# Editing an antibody against ribonuclease P protein component 1

The target is an archaeal ribonuclease P protein component 1, possibly a single domain of it: MITPHNILRHELIGLKVEIVSSPNKSLVGIKGRVVDETRNMLFIETEKKVVKIPKALAVFLFHLDNCKVKVDGRLLIGRPEERLKKKIKPLYPY

The starting antibody Fv, numbered sequentially along each chain, is: VH: QVQLQESGPGLVKPSETLSLTCTVSGGSLRGYYWSWVRQPPGKGLEWIGYIDYSGYTNYNPSLKSRLTISVDMSKSQFSLTLSSATAADTAVYYCARLGFRRYAYYIDYWGQGTLVTVSS VL: DIVMTQSPLSLPVTPGEPASISCRSSQSLVNDVVESALAWYLQKPGQSPQLLIYLASNRFSGVPDRFSGSGSGTDFTLKISRVEAEDVGVYYCMQSLERPFTFGQGTRLEIK

The predicted pose of the binder on its target:
């Protein structure tokens, strides 16, 4: 089950997604479904075609079952198996 | 081996709804798009739309306002309805599976096809 | 919509001789994601279509090696090195770069 807590370590293929922010304004508003990913790229199937988006150039809004989550694409660098292997430091002090 | 079989009425009256079902055997509905394609008698092929196991659809804009594609995972079936049928909808209807490789789609398996005639 | 144009529309051939079918798209079927979003199908008399070639040049499983596809961008060719009687039917190209997916109008191959 994918959640806002685990999305950074989860496989992204199949998720509904929208680009909500980017330094490249032509990317904003692209929406569709993730069909593949590599270390640096997200492949999104839009209504018309598949587009290749650099993860680092976009903030993505992923649609989960009961919520939406914004993710800075720089946090998604790496393939799913690489992200699973990383030690995740909590954002909270403890 | 995947097999696809169309079923439904072969005769539809004008203004009524055309309805077809495709039964998939020999494989899972997961991991593929499932498509409808039609061919008017003596003419070429027209892509209608597709659906996946989760209900995600994409429709040919020329038909979108009248078209619904649905899926029933428990019966391993997907279905087509086309409302307000006219004589222009007379065609052989094929169900089909879309293969996907290197970001391109192609139809790797076709059903046998079923003729639907729209006539008074 | 991407328009697919085939030529010739009718192709009579002598058995054993080569045949060539052209397909032209109204815009390129190559971009930064997809190398060639073109497939070829054969519809034999009285049958449903069957896949011959995908990605412009890849033969589908079970397709004889006398069938070959080539081309890129907007111009594509299907070749049959030596036509056999079982090759008669209508050949269609199809693009899958963009929705709606679209087919060429068909090329009828016949034995003369």
């Amino acid at each position: 089950m994918i959640t806002p807590h685990n999305i950074l370590r989860h496989e992204l293929i199949g998720l509904k997604v929208e680009i909500v922010s980017s330094p490249n304004k032509s990317l904003v508003g692209i929406k569709g479904r993730v069909v593949d990913e590599t270390r640096n790229m997200l492949f999104i199937e839009t209504e018309k075609k598949v587009v290749k988006i650099p993860k680092a150039l976009a903030v993505f809004l992923f649609h989960l079952d009961n919520c939406k989550v914004k993710v800075d694409g720089r946090l998604l660098i790496g393939r799913p198996e690489e992200r699973l292997k990383k030690k995740i430091k909590p954002l909270y002090p403890y | 081996q995947v097999q696809l079989q169309e079923s439904g009425p072969g005769l539809v009256k004008p203004s009524e709804t055309l309805s077809l079902t495709c039964t998939v055997s020999g494989g899972s509905l997961r991991g593929y798009y499932w498509s409808w394609v039609r061919q008017p008698p003596g003419k070429g092929l027209e892509w209608i739309g597709y659906i996946d196991y989760s209900g995600y659809t994409n429709y040919n804009p020329s038909l979108k306002s009248r078209l619904t594609i649905s899926v029933d995972m428990s019966k391993s079936q997907f279905s087509l309805t086309l409302s307000s049928a006219t004589a222009a909808d007379t065609a052989v209807y094929y169900c089909a599976r879309l293969g996907f490789r290197r970001y391109a789609y192609y139809i790797d398996y076709w059903g046998q096809g079923t003729l639907v005639t729209v006539s008074s | 919509d991407i328009v697919m144009t085939q030529s010739p529309l009718s192709l009579p051939v002598t058995p054993g001789e080569p045949a060539s079918i052209s397909c032209r798209s109204s815009q390129s079927l190559v971009n930064d994601v997809v190398e060639s979003a073109l497939a070829w199908y054969l519809q034999k008399p009285g049958q449903s279509p069957q896949l011959l070639i995908y990605l412009a040049s890849n033969r589908f499983s079970g397709v004889p090696d006398r069938f070959s596809g080539s081309g890129s961008g907007t111009d594509f060719t299907l070749k049959i090195s030596r036509v056999e009687a079982e090759d008669v039917g209508v050949y269609y190209c199809m693009q899958s770069l963009e929705r709606p997916f679209t087919f060429g109008q068909g090329t009828r191959l016949e034995i003369k």

All structures and outcomes described here are computed predictions, and none is a laboratory measurement.

Trial 1. Heavy-chain Tyr33Phe/light-chain Leu97Ile alters a CDR-H1 tyrosine that hydrogen-bonds to and packs against target Glu45, and a CDR-L3 leucine that grazes target Lys48 and Lys49. The pair scores below the starting design, which remains the parent sequence. Phe33 holds no steady contact and Ile97 stays marginal, although other heavy-chain residues gain hydrogen bonds. Losing the hydroxyl that met the carboxylate is the likelier cause, but the edits are not separated.

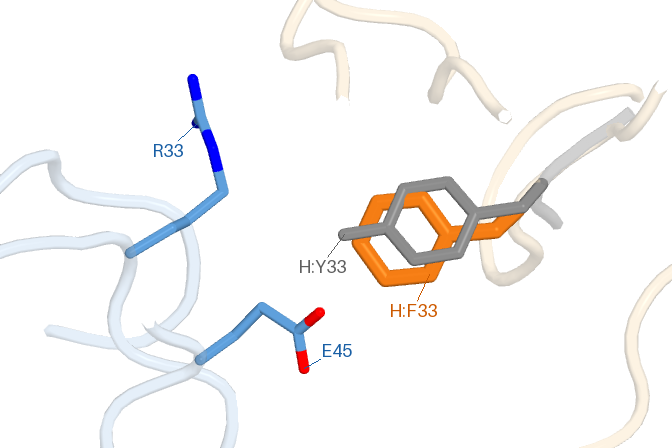
Heavy-chain Tyr33Phe is shown near target Arg33 and Glu45, with the old side chain gray, the new one orange and target residues blue. These views use one predicted model apiece and draw its polar contacts as dashes; some don't hold up in repeat predictions, and the text doesn't count them.

Trial 2. Heavy-chain Gly99Lys/light-chain Val30Thr changes residues in CDR-H3 and CDR-L1, neither in steady contact with the target. The variant is expected to be a stronger binder and becomes the parent sequence. The new residues make no steady contact either, but heavy-chain Tyr50 and Tyr56 gain hydrogen bonds to target Glu45, and heavy-chain Phe100 now meets target Val35. An indirect effect on loop shape is plausible, from either edit or both.

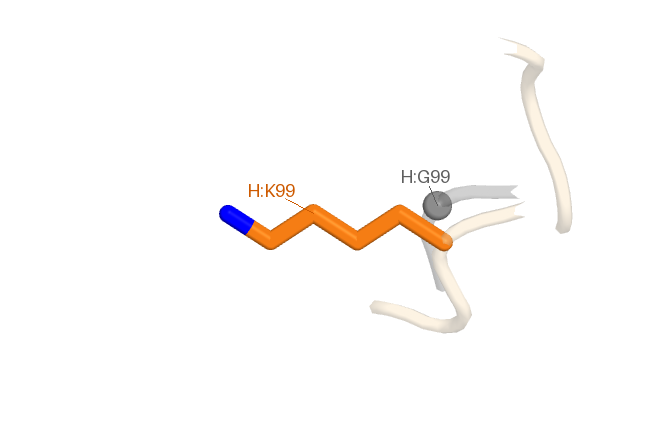
Heavy-chain Gly99Lys is shown, with no target residue near enough to draw.

Trial 3. Heavy-chain Phe100Ile replaces a CDR-H3 ring lying against target Val35 and Val50. The result is inferior by the score, so Phe100 stays. Isoleucine rests on target Tyr92 instead, and heavy-chain Tyr56 loses its backbone hydrogen bond to target Glu45. The shorter, branched side chain probably cannot cover both valines.

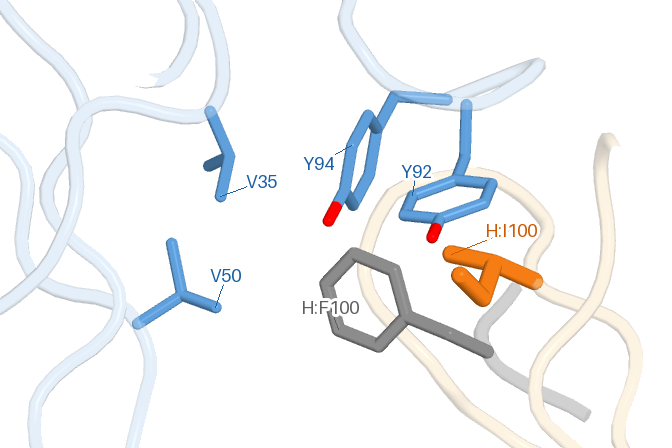
Heavy-chain Phe100Ile is shown with target Val35, Val50, Tyr92 and Tyr94.

Trial 4. Heavy-chain Tyr103Leu acts on a CDR-H3 residue that hydrogen-bonds to target Asp36 and packs against both it and Phe43. The edit is expected to reduce affinity greatly and is dropped. Leucine keeps both packing partners but cannot form the hydrogen bond, and heavy-chain Phe100 slips off target Val50. The site appears to favor a ring tipped with a hydrogen-bond donor.

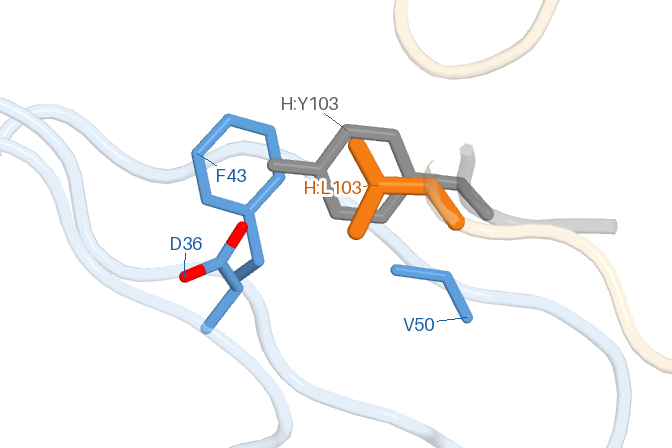
Heavy-chain Tyr103Leu is shown with target Asp36, Phe43 and Val50.

Trial 5. Heavy-chain Tyr56His/Tyr103Arg exchanges two tyrosines. Tyr56, in CDR-H2, lies on target Arg33 and hydrogen-bonds to the Glu45 backbone, while Tyr103 engages target Asp36 and Phe43. This design scores below the parent sequence and is set aside. His56 retains only the Arg33 contact, and Arg103 forms a salt bridge with Asp36 while still touching Phe43. The new charge pair apparently fails to repay the loss of the tyrosines, though either edit could be responsible.

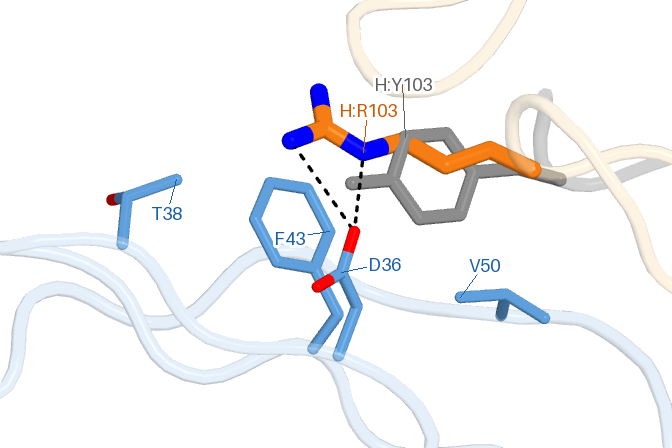
Heavy-chain Tyr103Arg is shown with target Asp36, Thr38, Phe43 and Val50.

Trial 6. Heavy-chain Ser54Asp/Asn58Lys places charges in CDR-H2, where Ser54 hydrogen-bonds to target Arg33 and Asn58 to the backbone of target Glu47. A weaker binder is expected, and neither edit is kept. Lys58 makes a salt bridge with Glu47, but Asp54 hardly reaches Arg33, and heavy-chain Tyr33 stops packing on target Glu45. Complementary charges on an exposed surface may be worth less than the well-placed neutral hydrogen bonds they replace.

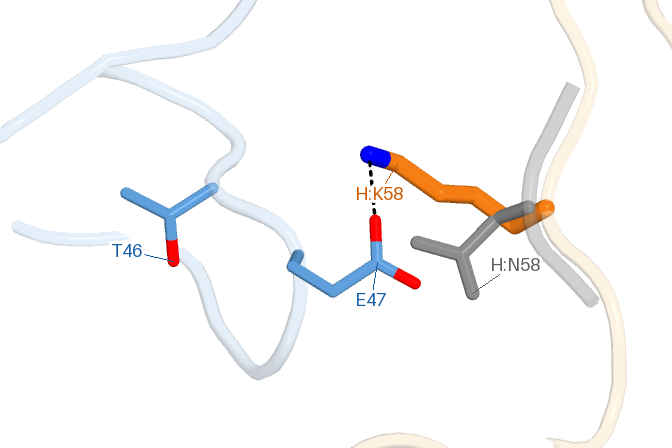
Heavy-chain Asn58Lys is shown with target Thr46 and Glu47.

Trial 7. Heavy-chain Tyr50Leu removes a CDR-H2 hydroxyl that bonds to target Glu45. The score is essentially unchanged, and the parent sequence stands. Leu50 has no lasting contact, and two other heavy-chain contacts lapse, while light-chain Glu98 gains a salt bridge with target Lys49. The Tyr50 bond seems dispensable, perhaps because Glu45 has other partners or because the new bridge compensates.

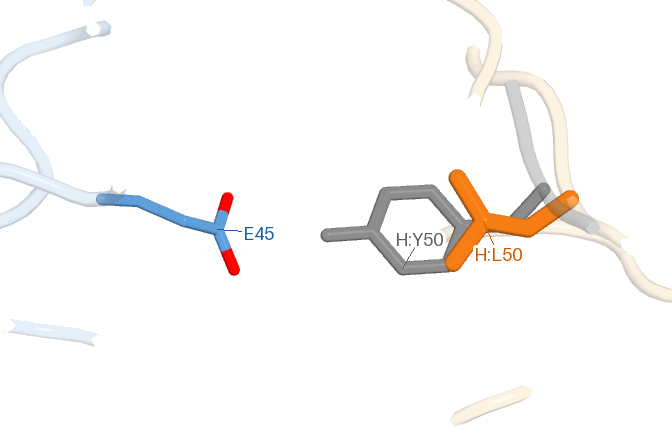
Heavy-chain Tyr50Leu is shown with target Glu45.

Trial 8. Heavy-chain Tyr33Asn/light-chain Val33Tyr shortens a partner of target Glu45 and enlarges a CDR-L1 valine nestled among target Phe43, Val50, Val51 and Lys52. The variant scores far below the parent sequence and is discarded. No reliable binding arrangement emerges, so new contacts cannot be assigned. Asparagine may fall short of Glu45, or tyrosine may crowd the valine's site.

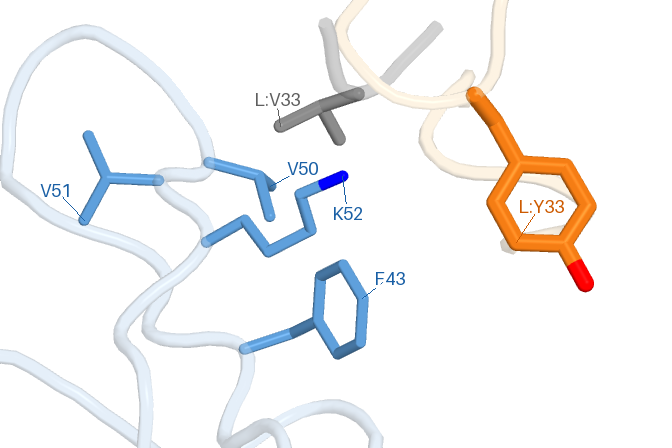
Light-chain Val33Tyr is shown with target Phe43, Val50, Val51 and Lys52.

Trial 9. Heavy-chain Tyr50Asp/Tyr56Asp replaces two CDR-H2 rings that hydrogen-bond to target Glu45, the second also lying on target Arg33. A large drop in affinity is expected, and both tyrosines stay. The prediction cannot place this antibody on the target with confidence. Two carboxylates near Glu45 would plausibly repel it, besides giving up aromatic surface.

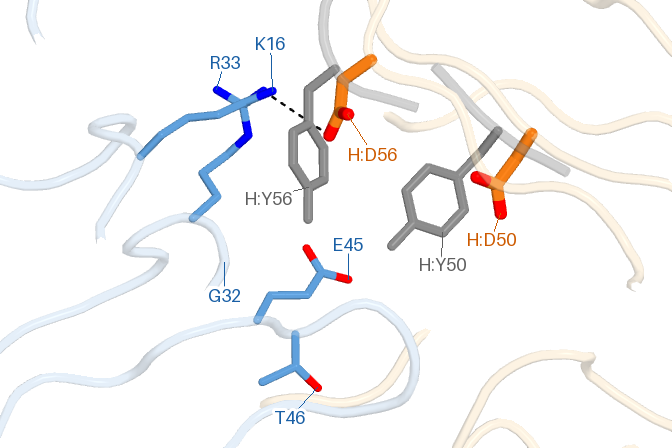
Heavy-chain Tyr50Asp/Tyr56Asp is shown with target Lys16, Gly32, Arg33, Glu45 and Thr46.

Trial 10. Heavy-chain Tyr56Trp changes the ring that lies on target Arg33 and bonds to the Glu45 backbone. It is superior by the score and enters the parent sequence. Tryptophan spreads across target Lys16, Gly32 and Arg33 and hydrogen-bonds to Glu45. The broad indole probably suits this surface because glycine leaves room, while lysine and arginine offer long side chains to pack against.

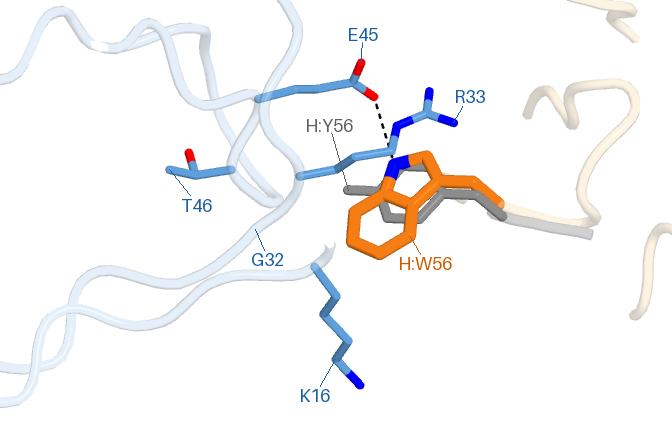
Heavy-chain Tyr56Trp is shown with target Lys16, Gly32, Arg33, Glu45 and Thr46.

Trial 11. Light-chain Asn31Asp/Ser36Asn edits two CDR-L1 residues that lack steady target contacts. The pair is expected to enhance affinity, and both edits are carried forward. Asp31 forms a salt bridge with target Lys49, while Asn36 has no steady partner. Adding a charge pair without sacrificing an existing contact is the likely benefit, although Asn36 may contribute indirectly.

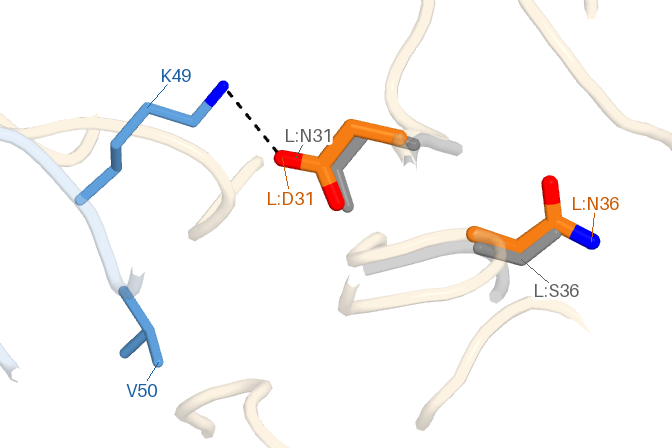
Light-chain Asn31Asp/Ser36Asn is shown with target Lys49 and Val50.

Trial 12. Heavy-chain Tyr105Arg replaces a CDR-H3 ring that at this stage rests on target Val50. The design is expected to be a much weaker binder and is not retained. Arginine forms a salt bridge with target Glu45, but neither it nor heavy-chain Phe100 packs on Val50. Uncovering that valine probably costs more than the bridge returns, especially as light-chain Arg99 already pairs with Glu45.

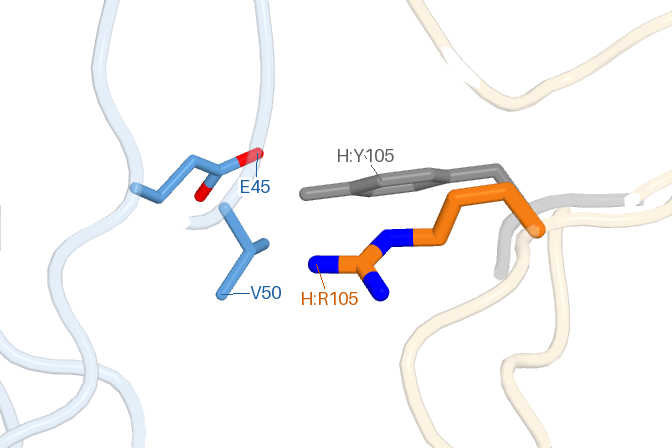
Heavy-chain Tyr105Arg is shown with target Glu45 and Val50.

Trial 13. Heavy-chain Tyr103Leu is tried on the current parent sequence, where the tyrosine still bonds to target Asp36 and packs on Asp36 and Phe43. It scores below that parent and is dropped, though the penalty is smaller than in trial 4. Leucine again keeps the packing without the hydrogen bond. This time heavy-chain Phe100 stays on target Val50, which may explain the milder loss.

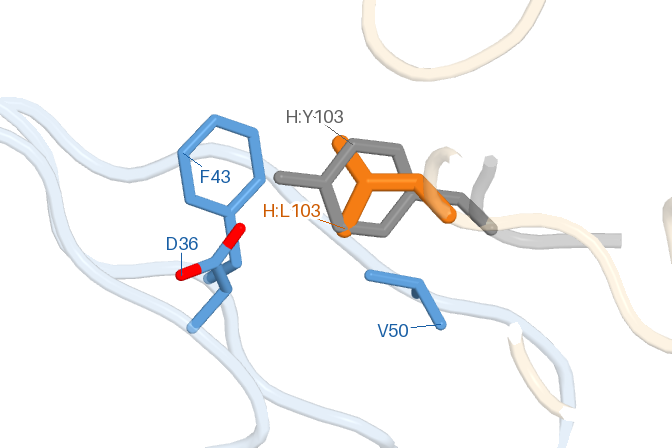
Heavy-chain Tyr103Leu is shown with target Asp36, Phe43 and Val50.

Trial 14. Heavy-chain Asp52Ser/light-chain Glu98Ile removes two acids. Asp52, in CDR-H2, forms a salt bridge with target Arg33, while Glu98, in CDR-L3, bridges to target Lys48 and packs along it and Lys49. Affinity is expected to fall, so the parent sequence is unchanged. Ser52 has no steady contact, Ile98 only brushes the lysines, and heavy-chain Phe100 leaves target Val50. The lost charge pairs are the probable cause, in unknown proportions.

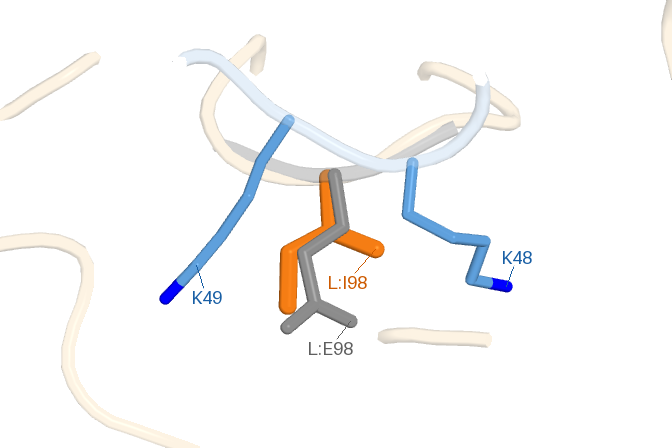
Light-chain Glu98Ile is shown with target Lys48 and Lys49.

Trial 15. Heavy-chain Lys99Val revisits a CDR-H3 position with no steady target contact. The variant scores about level with the parent sequence, which keeps its lysine. Valine finds no lasting partner either. The positive charge therefore seems unnecessary, and any benefit from this position in trial 2 may come from replacing a flexible glycine.

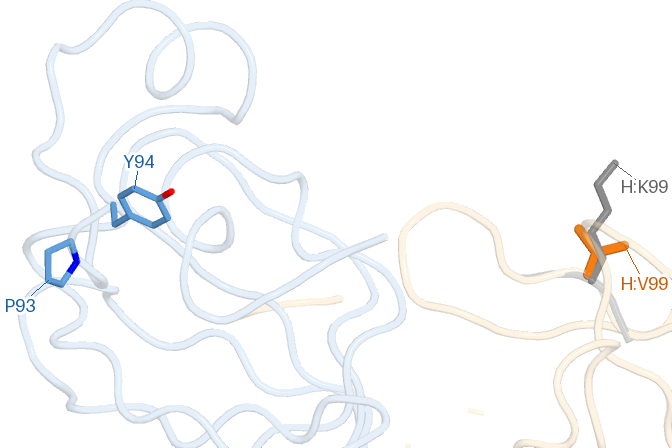
Heavy-chain Lys99Val is shown with target Pro93 and Tyr94.

Trial 16. Heavy-chain Asp52Ser, on its own, changes the salt-bridge partner of target Arg33. By the score it is inferior, and Asp52 is retained. Serine makes only a glancing contact with the arginine, and nothing else shifts, which points to the value of the charge pair. Since this edit alone is enough to lower the score, trial 14 does not establish a need for light-chain Glu98.

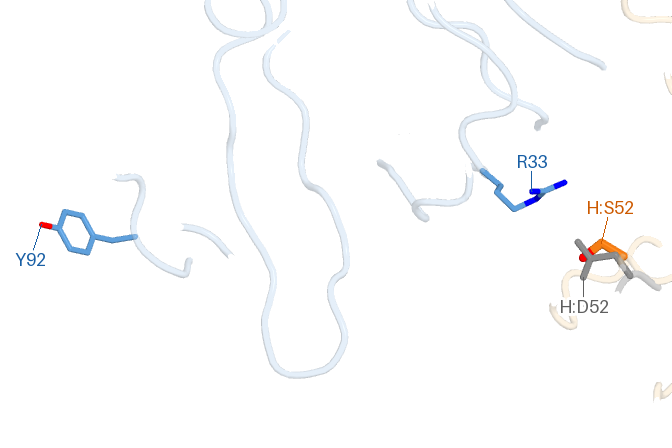
Heavy-chain Asp52Ser is shown with target Arg33 and Tyr92.

Trial 17. Heavy-chain Tyr33Phe/light-chain Arg99Met changes two partners of target Glu45. Tyr33 now hydrogen-bonds to both Glu45 and target Arg33, while Arg99, in CDR-L3, forms a salt bridge with Glu45 and a backbone-to-backbone bond with target Lys48. The pair scores far below the parent sequence and is discarded. Phe33 loses steady contact. Met99 keeps the backbone bond and packs on target Glu45, Glu47 and Lys48, but offers no charge. Depriving Glu45 of two polar partners at once likely explains the large loss.

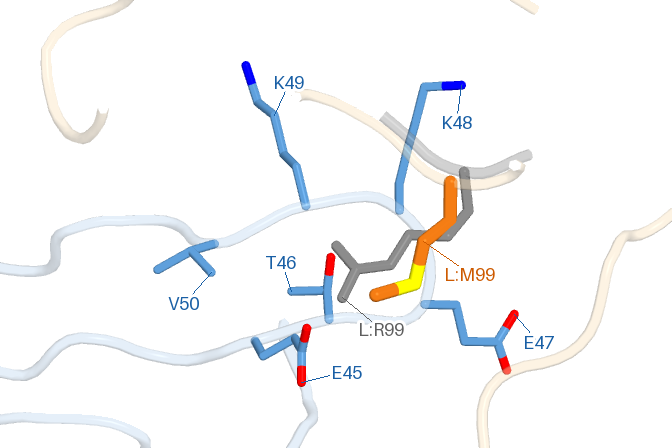
Light-chain Arg99Met is shown with target residues Glu45 through Val50.

Trial 18. Heavy-chain Trp56Glu replaces the indole covering target Lys16, Gly32 and Arg33. The edit is expected to reduce affinity, and tryptophan stays. Glutamate touches Lys16 and Arg33 and makes a salt bridge with Lys16, but leaves Gly32 uncovered. Together with the other variants at this position, this suggests that broad aromatic coverage matters more here than charge.

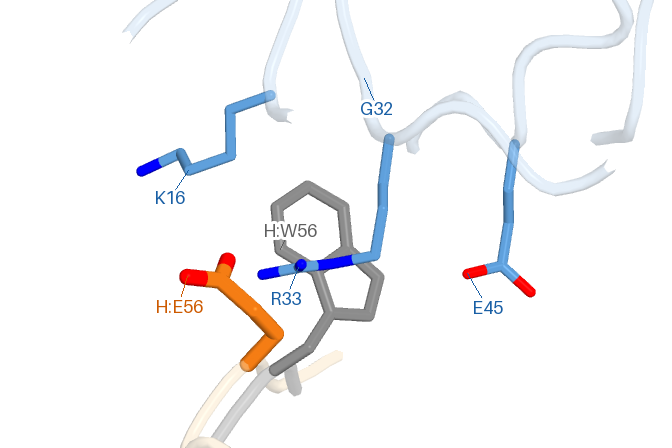
Heavy-chain Trp56Glu is shown with target Lys16, Gly32, Arg33 and Glu45.

The best design overall is the parent sequence established in trial 11, carrying heavy-chain Tyr56Trp/Gly99Lys and light-chain Val30Thr/Asn31Asp/Ser36Asn. It scores far above the starting design, and its interface is predicted with confidence.

Its sequence is: VH: QVQLQESGPGLVKPSETLSLTCTVSGGSLRGYYWSWVRQPPGKGLEWIGYIDYSGWTNYNPSLKSRLTISVDMSKSQFSLTLSSATAADTAVYYCARLKFRRYAYYIDYWGQGTLVTVSS VL: DIVMTQSPLSLPVTPGEPASISCRSSQSLTDDVVENALAWYLQKPGQSPQLLIYLASNRFSGVPDRFSGSGSGTDFTLKISRVEAEDVGVYYCMQSLERPFTFGQGTRLEIK

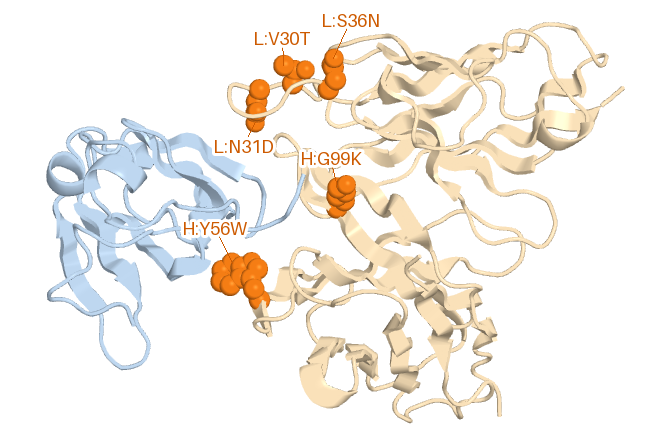
The final complex is shown with the target pale blue, the antibody pale orange and side chains that differ from the start as orange spheres.

Against this target, the predictions favor aromatic residues over the strand surface. Heavy-chain Trp56 covers target Lys16, Gly32 and Arg33, heavy-chain Phe100 and Tyr105 cover target Val50, with Phe100 also reaching Val35, and heavy-chain Tyr103 supplies a ring for target Phe43 and a hydroxyl for Asp36. Compact light-chain Val33 fits beside target Phe43, Val50, Val51 and Lys52, though its importance is never tested alone.

The predictions also favor well-placed polar partners. Heavy-chain Asp52 supplies an acid for target Arg33. On evidence from paired edits only, target Glu45 is best served by the hydroxyl of heavy-chain Tyr33 and the charge of light-chain Arg99, and target Lys49 by an acid at light-chain position 31. Heavy-chain positions 50 and 99 tolerate leucine and valine, respectively.

The changes to avoid are stripping Glu45 of several partners, crowding acids around it, and trading a well-packed ring for a salt bridge. The one new bridge introduced by a retained edit comes from a position that had no steady contact to lose.